# Fitting an antibody to a small, mixed-charge patch on a DUF2635 domain-containing protein

The target was a DUF2635 domain-containing protein from Methylococcaceae, and its site poses an awkward chemical problem. Basic Arg44 and Lys48 share a helix with greasy Leu47, and acidic Asp49 follows directly. Nearby lie nonpolar Leu4 and Val54, acidic Glu53 and Glu56, and a loop residue, Tyr18. A binder has to satisfy both charge signs and cover the oily spots between them, all within a small area.

The binder was an antibody Fv, numbered sequentially along each chain. Structures and changes in binding alike were computed, never measured.

Target sequence: MDKLFLKPAINPATNAPYLIRMPENSHQHLPADGTVVPNNRYWREHLKDGSVEVVEPAKAPAKPKAEPVKQEQ

Starting design: VH: QVQLVQSGAEVKKPGSSVKVSCKASGGTLYTRPIGWVRQAPGQGLEWVGSVFPVLRETNYARKFQGRVTITADKSSNIAYMELTSLRFEDTAVYYCAREVYVPSEDPRGRPRRWLLVWGQGTTVTVSS VL: QSALTQPPSASGSPGQSVTISCTGTYNDFDKYSGLSWYQQHAGKVPKLMIFEVNKRNSGVPDRFSGSKSGNTASLTVSGLQAEDEADYYCSSYDSSLDQWVFGGGTKLTVL

In the starting model, the heavy-chain made all the steady contacts. Thr28 and Thr31 in CDR-H1 sat against target Glu56 and Val54. In CDR-H2, Val54 met target Val54, Leu55 covered Arg44, Leu47 and Lys48, and Glu57 formed salt bridges with Arg44 and Lys48. In CDR-H3, Tyr101 lay on Lys48, Pro103 on Tyr18 and Pro111 on Asp49.

## 1. Heavy-chain Tyr30Asp/Pro103Asn

This candidate combined a CDR-H1 replacement, Tyr30Asp, with a CDR-H3 replacement, Pro103Asn. Predicted affinity was lower, so the starting design remained the incumbent. Tyr30 had no steady target contact, whereas Pro103 rested on target Tyr18. The model gave no reliable placement for either new side chain. Polar Asn may have suited the Tyr18 surface less well than nonpolar Pro, but the pair was never separated.

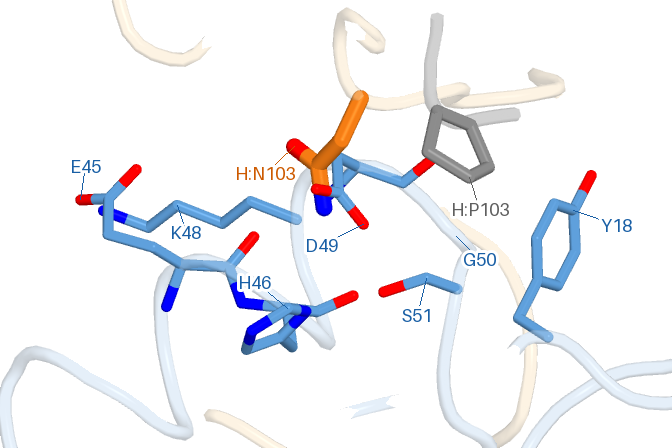
Heavy-chain Pro103Asn laid onto the earlier design's pose, with the old side chain gray, the new one orange and target residues including Tyr18, Asp49 and Gly50 blue. In every panel, a dashed line is a polar contact in that particular model; only those that persist from model to model count as bonds in the text.

## 2. Heavy-chain Phe52Tyr/Pro111Leu

Here Phe52Tyr in CDR-H2 was joined by Pro111Leu in CDR-H3. The modelled interaction got weaker, and the incumbent stayed. Phe52 had only grazed target Leu47, while Pro111 sat against Asp49. Neither contact could be traced with confidence afterward. Tyr brought a polar hydroxyl near an oily residue, which was possibly a cost; the share owed to Leu111 is unknown.

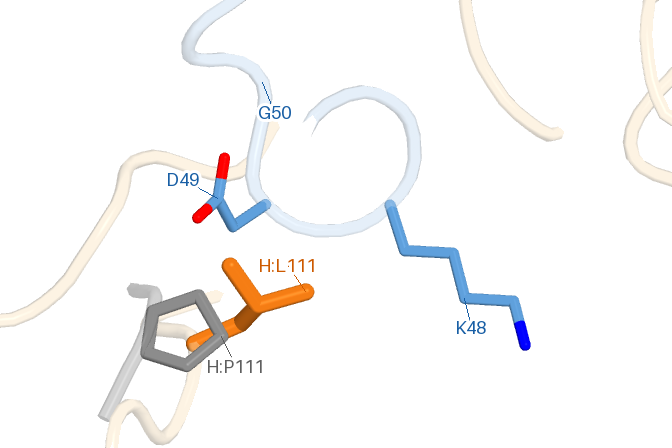
Heavy-chain Pro111Leu laid onto the earlier design's pose, near target Lys48, Asp49 and Gly50.

## 3. Heavy-chain Val54Tyr/Val102Lys/Arg113Trp

Three replacements came together: Val54Tyr in CDR-H2, and Val102Lys and Arg113Trp in CDR-H3. Together they were expected to hurt binding, and none was carried forward. Heavy-chain Val54 had packed against target Val54, Arg113 had made only slight contact with Lys48, and Val102 had no steady partner. The new contacts were too uncertain to read. Tyr is much larger than Val, so crowding at position 54 is one plausible reason.

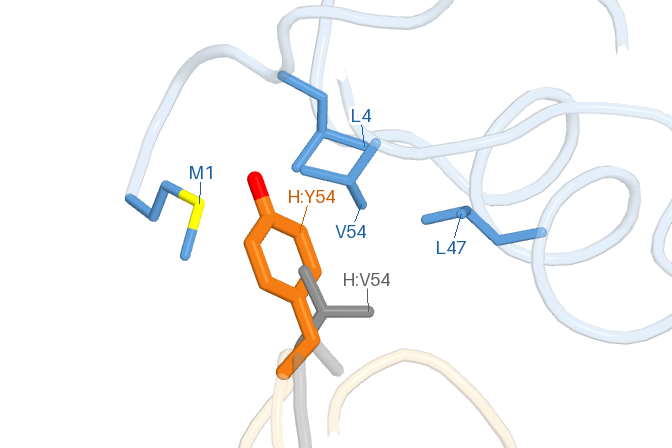
Heavy-chain Val54Tyr near target Met1, Leu4, Leu47 and Val54.

## 4. Heavy-chain Val54Glu/Leu55Thr

This candidate changed two CDR-H2 neighbors, Val54Glu and Leu55Thr. It was predicted to bind less well than the incumbent, which was retained. Val54 had met its target namesake, and Leu55 had covered Arg44, Leu47 and Lys48. No dependable arrangement emerged for the new pair. Glu put a charge where a nonpolar contact had been, and Thr offered a smaller, more polar side chain than Leu; either could have contributed.

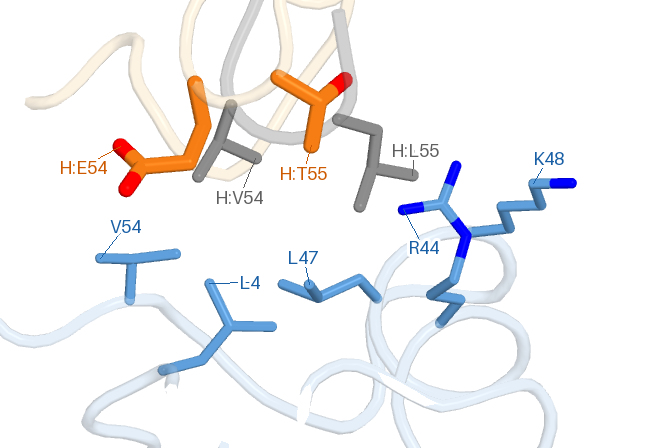
Heavy-chain Val54Glu and Leu55Thr laid onto the earlier design's pose, near target Leu4, Arg44, Leu47, Lys48 and Val54.

## 5. Heavy-chain Phe52Ile/Pro103Tyr

Phe52Ile in CDR-H2 was paired with Pro103Tyr in CDR-H3. Predicted affinity fell, leaving the incumbent in place. Phe52 had brushed target Leu47, and Pro103 had packed against Tyr18. Where the replacements would settle was unclear. Ile kept the nonpolar character but lost the aromatic ring, and Tyr was far bulkier than Pro, so a poorer fit at either position is possible.

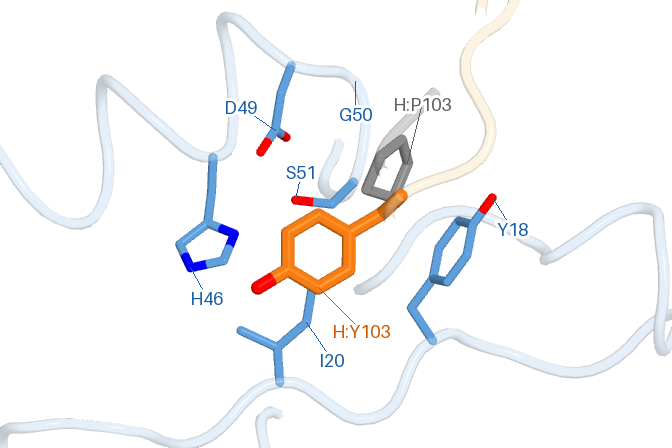
Heavy-chain Pro103Tyr near target Tyr18, His46, Asp49, Gly50 and Ser51.

## 6. Heavy-chain Tyr30Val/Arg32Asn/Val54Leu

Tyr30Val and Arg32Asn altered CDR-H1, while Val54Leu altered CDR-H2. The set was expected to hurt, and the incumbent was unchanged. Arg32 had lightly contacted target Glu53, heavy-chain Val54 had met target Val54, and Tyr30 had no steady partner. The model could not settle the new contacts. Asn32 removed a positive charge close to acidic Glu53, a likely loss, though the other replacements may have mattered too.

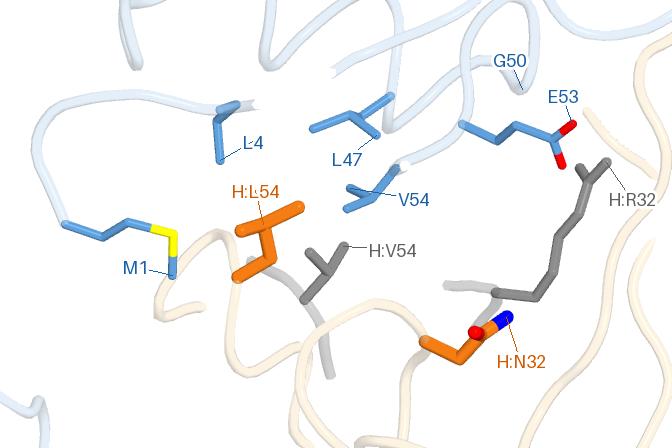
Heavy-chain Arg32Asn and Val54Leu near target Leu4, Leu47, Glu53 and Val54.

## 7. Heavy-chain Leu55Tyr/Val102Met/Pro103Asn

This candidate carried Leu55Tyr in CDR-H2 with Val102Met and Pro103Asn in CDR-H3. The modelled interaction weakened, so all three were dropped. Leu55 had spanned Arg44, Leu47 and Lys48, and Pro103 had touched Tyr18; Val102 had no steady contact to lose. The resulting interface was poorly defined. Tyr is larger and more polar than Leu, which may have disturbed the helix contact, but Asn103 was present as well.

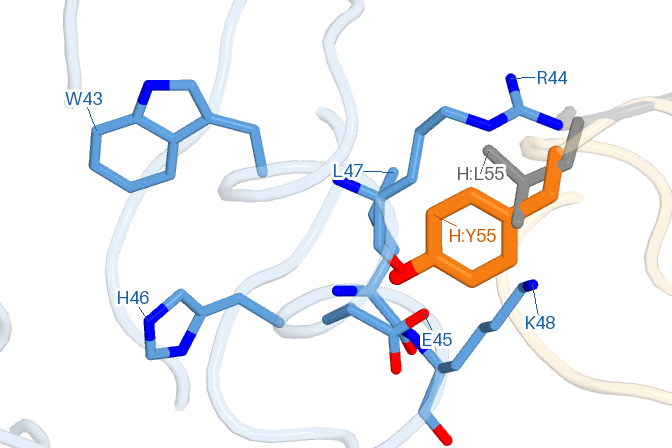
Heavy-chain Leu55Tyr laid onto the earlier design's pose, near target Arg44, Leu47 and Lys48.

## 8. Heavy-chain Tyr101His with light-chain Leu97Ile

Tyr101His in CDR-H3 was combined with light-chain Leu97Ile in CDR-L3. Predicted affinity was much higher, and both replacements were carried forward in a new incumbent. Tyr101 had packed against target Lys48; His101 instead made a hydrogen bond to the Lys48 backbone. Heavy-chain Pro103 also gained a contact with Gly50. Light-chain residue 97 had no steady target contact before or after. The new polar contact probably helped, but Leu97Ile was never tested apart from it.

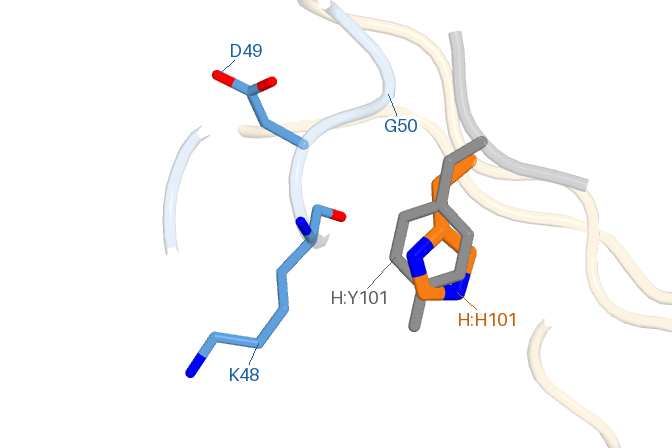
Heavy-chain Tyr101His, with the old binder laid onto the new pose, near target Lys48, Asp49 and Gly50.

## 9. Light-chain Asn54Ser/Trp100Phe

Both replacements were in the light-chain: Asn54Ser in CDR-L2 and Trp100Phe in CDR-L3. The candidate was predicted to be a weaker binder, and the incumbent stayed. Neither position steadily touched the target in either model, so the contacts do not explain the drop. An indirect effect within the antibody is possible, but nothing here demonstrates one.

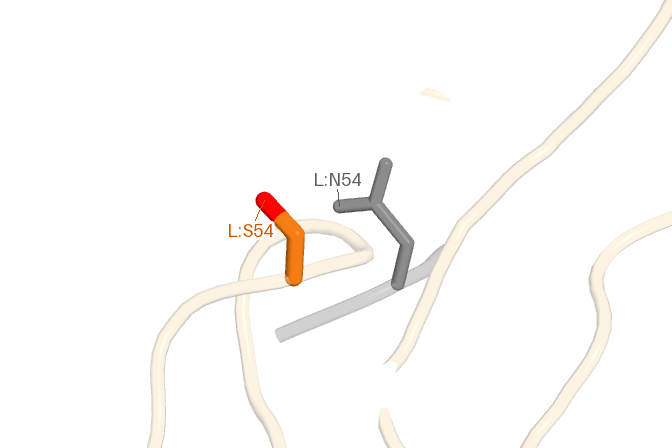
Light-chain Asn54Ser, with no target residue close enough to be drawn.

## 10. Heavy-chain Val54Ile/Leu55Arg/Pro103Arg

Val54Ile and Leu55Arg changed CDR-H2, and Pro103Arg changed CDR-H3. Predicted affinity was much lower; the incumbent was kept. In it, Leu55 packed on Arg44, Leu47 and Lys48, and its backbone hydrogen-bonded to Arg44. Pro103 now covered Tyr18, Asp49, Gly50 and Ser51, while heavy-chain Val54 still met target Val54. The replacements had no trustworthy placement. Arg55 set a positive charge beside basic Arg44 and Lys48, so repulsion was a likely contributor.

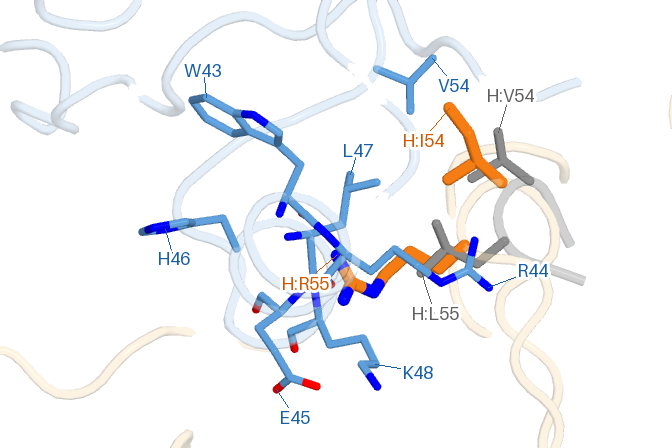
Heavy-chain Val54Ile and Leu55Arg laid onto the earlier design's pose, near target Arg44, Leu47, Lys48 and Val54.

## 11. Heavy-chain Thr31Ile/Phe52Asp/Pro103Val

This candidate joined Thr31Ile in CDR-H1, Phe52Asp in CDR-H2 and Pro103Val in CDR-H3. It was expected to hurt binding badly, and the incumbent held. Thr31 had contacted target Val54 and Glu56, Phe52 had covered Leu47 and Lys48, and Pro103 had lain across Tyr18 through Ser51 by way of Asp49 and Gly50. None of the new contacts was clear. Asp52 swapped a large nonpolar ring for a charge beside Leu47, a probable cost, although the trio was not separated.

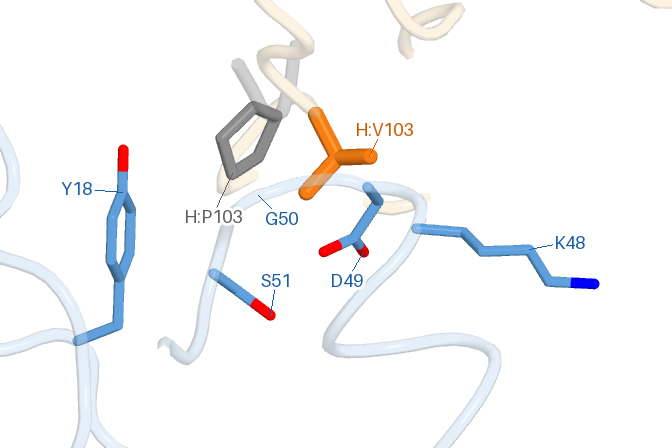
Heavy-chain Pro103Val laid onto the earlier design's pose, near target Tyr18, Asp49, Gly50 and Ser51.

## 12. Heavy-chain Gly27Ile/Leu55Tyr

Gly27Ile in CDR-H1 accompanied Leu55Tyr in CDR-H2. The modelled interaction became far weaker, and neither replacement was kept. Gly27 had no steady target contact, but Leu55 held Arg44, Leu47 and Lys48 and added its backbone hydrogen bond to Arg44. Those contacts could not be confirmed in the new model. As before, the larger, more polar Tyr may have fitted the helix poorly; Ile27 remained a possible contributor.

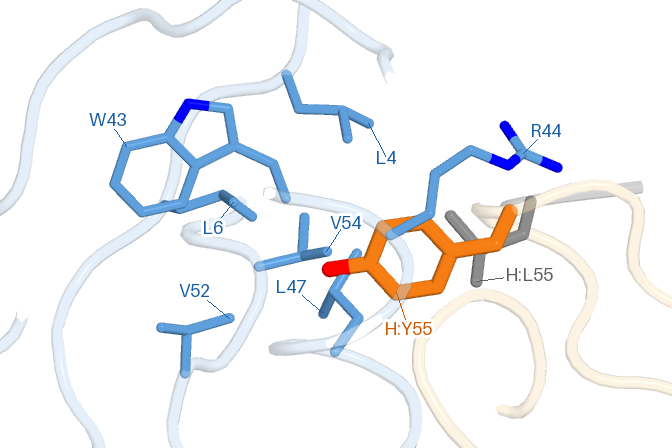
Heavy-chain Leu55Tyr laid onto the earlier design's pose, near target Leu4, Arg44, Leu47 and Val54.

## 13. Heavy-chain Asp106Arg/Trp114Phe with light-chain Tyr32Met

Asp106Arg and Trp114Phe altered CDR-H3, and light-chain Tyr32Met altered CDR-L1. Predicted affinity was higher, so all three joined the earlier carried replacements in a new incumbent. None of these positions had a steady target contact before or after. The modelled pose shifted, and heavy-chain Val54 even lost its contact with target Val54. The listed contacts therefore do not account for the gain, nor do they show which replacement mattered.

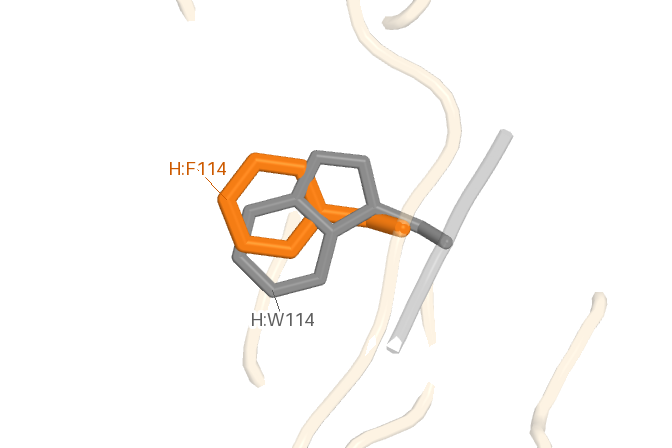
Heavy-chain Trp114Phe, with no target residue close enough to be drawn.

## 14. Heavy-chain Arg110His with light-chain Gln99Glu

Arg110His in CDR-H3 was paired with light-chain Gln99Glu in CDR-L3. Predicted affinity was essentially unchanged, and the incumbent was retained. Both positions lacked steady target contacts throughout, although the pose moved. With no direct contact altered at either position, a neutral result was unsurprising.

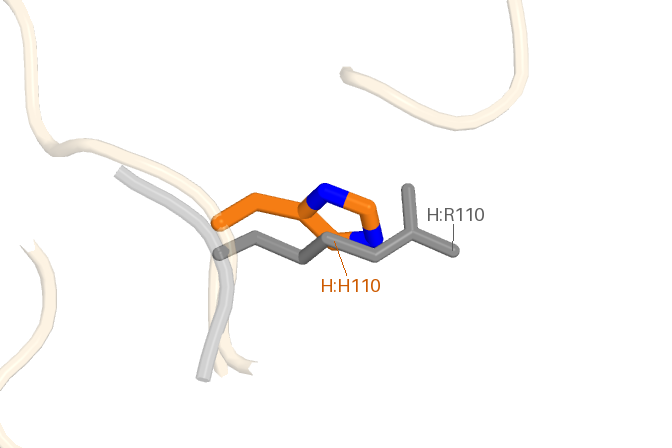
Heavy-chain Arg110His, with no target residue close enough to be drawn.

## 15. Heavy-chain Leu55Tyr/Glu57Ser/Pro111Asn

Leu55Tyr and Glu57Ser changed CDR-H2, and Pro111Asn changed CDR-H3. The candidate was predicted to bind much more weakly, leaving the incumbent as it was. Leu55 had held Arg44, Leu47 and Lys48, Glu57 had bridged to Arg44 and Lys48, and Pro111 had packed on Asp49. The replacement contacts were unresolved. Ser57 gave up the negative charge facing two basic residues, a likely loss, but its share cannot be isolated.

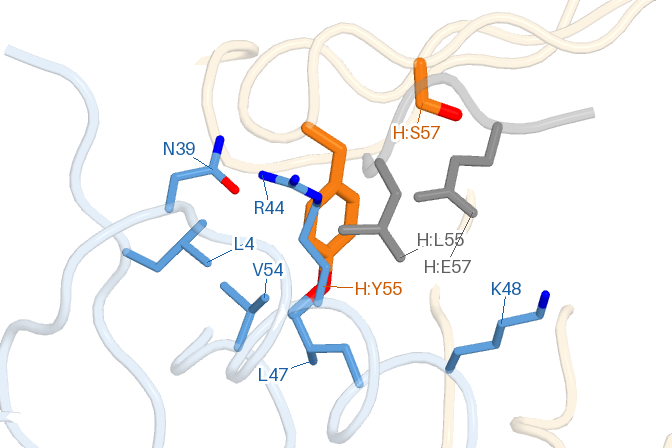
Heavy-chain Leu55Tyr and Glu57Ser near target Arg44, Leu47, Lys48 and Val54.

## 16. Heavy-chain Thr28Ser/Arg32Lys with light-chain Ser33Asp

Thr28Ser and Arg32Lys lay in CDR-H1, with light-chain Ser33Asp in CDR-L1. The modelled interaction was about as strong as before, so the incumbent stayed. Ser28 kept Thr28's contact with Glu56 and added a hydrogen bond to it. Lys32 preserved Arg32's salt bridge with Glu53, as its matching positive charge would suggest. Light-chain residue 33 touched nothing steadily. The pose shifted and heavy-chain Val54 regained target Val54, yet these extra contacts brought no clear predicted gain.

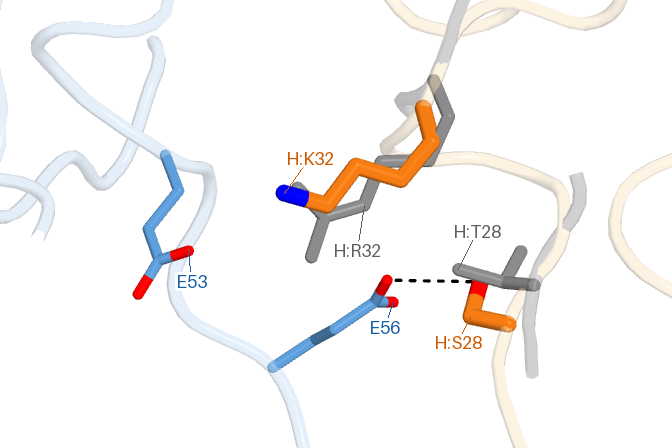
Heavy-chain Thr28Ser and Arg32Lys near target Glu53 and Glu56.

## The best design

The incumbent from candidate 13 finished as the best design, with much higher predicted affinity than the start. It carried heavy-chain Tyr101His, Asp106Arg and Trp114Phe, plus light-chain Leu97Ile and Tyr32Met. Confidence in its modelled interface was moderate.

Final design: VH: QVQLVQSGAEVKKPGSSVKVSCKASGGTLYTRPIGWVRQAPGQGLEWVGSVFPVLRETNYARKFQGRVTITADKSSNIAYMELTSLRFEDTAVYYCAREVHVPSERPRGRPRRFLLVWGQGTTVTVSS VL: QSALTQPPSASGSPGQSVTISCTGTYNDFDKMSGLSWYQQHAGKVPKLMIFEVNKRNSGVPDRFSGSKSGNTASLTVSGLQAEDEADYYCSSYDSSIDQWVFGGGTKLTVL

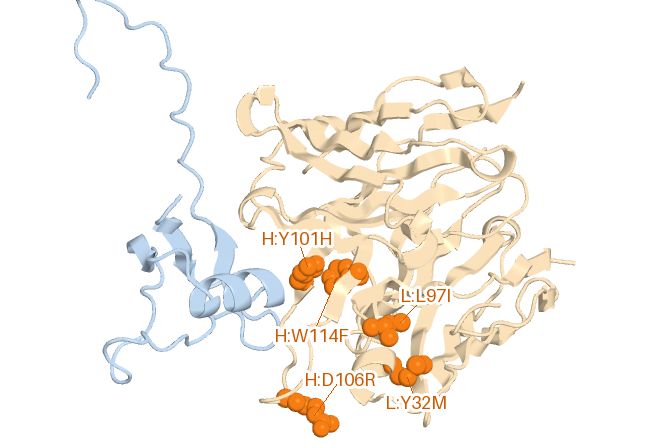
The whole final complex, with the target pale blue, the binder pale orange and the side chains that differ from the start shown as orange spheres.

## What this target wants from a binder

The predictions favored a heavy-chain interface centered on the Arg44 to Ser51 stretch. At position 55, they favored Leu: Thr, Tyr and Arg all appeared in weaker candidates, though always with company. Glu57 supplied a negative charge for Arg44 and Lys48, and Ser was its only tested substitute. Phe52 suited Leu47 and Lys48 better than Tyr, Ile or Asp appeared to, again without isolated tests.

In CDR-H3, His101 was favored for its hydrogen bond to the Lys48 backbone. Pro was the safer choice at 103 and 111, since every candidate replacing either one fared worse. In CDR-H1, a positive charge at 32 suited Glu53, with Lys apparently tolerated in place of Arg, and a small hydroxyl-bearing residue at 28 suited Glu56.

Heavy-chain Val54 calls for more caution. Larger replacements accompanied losses, yet the best design lacked its target contact, so that contact did not look essential. The predictions advised against positive charge at 55, negative charge at 52 and bulk at 103. They also warned against treating residues away from the target as free to change: some such replacements accompanied gains, others losses, and the contacts could not say why.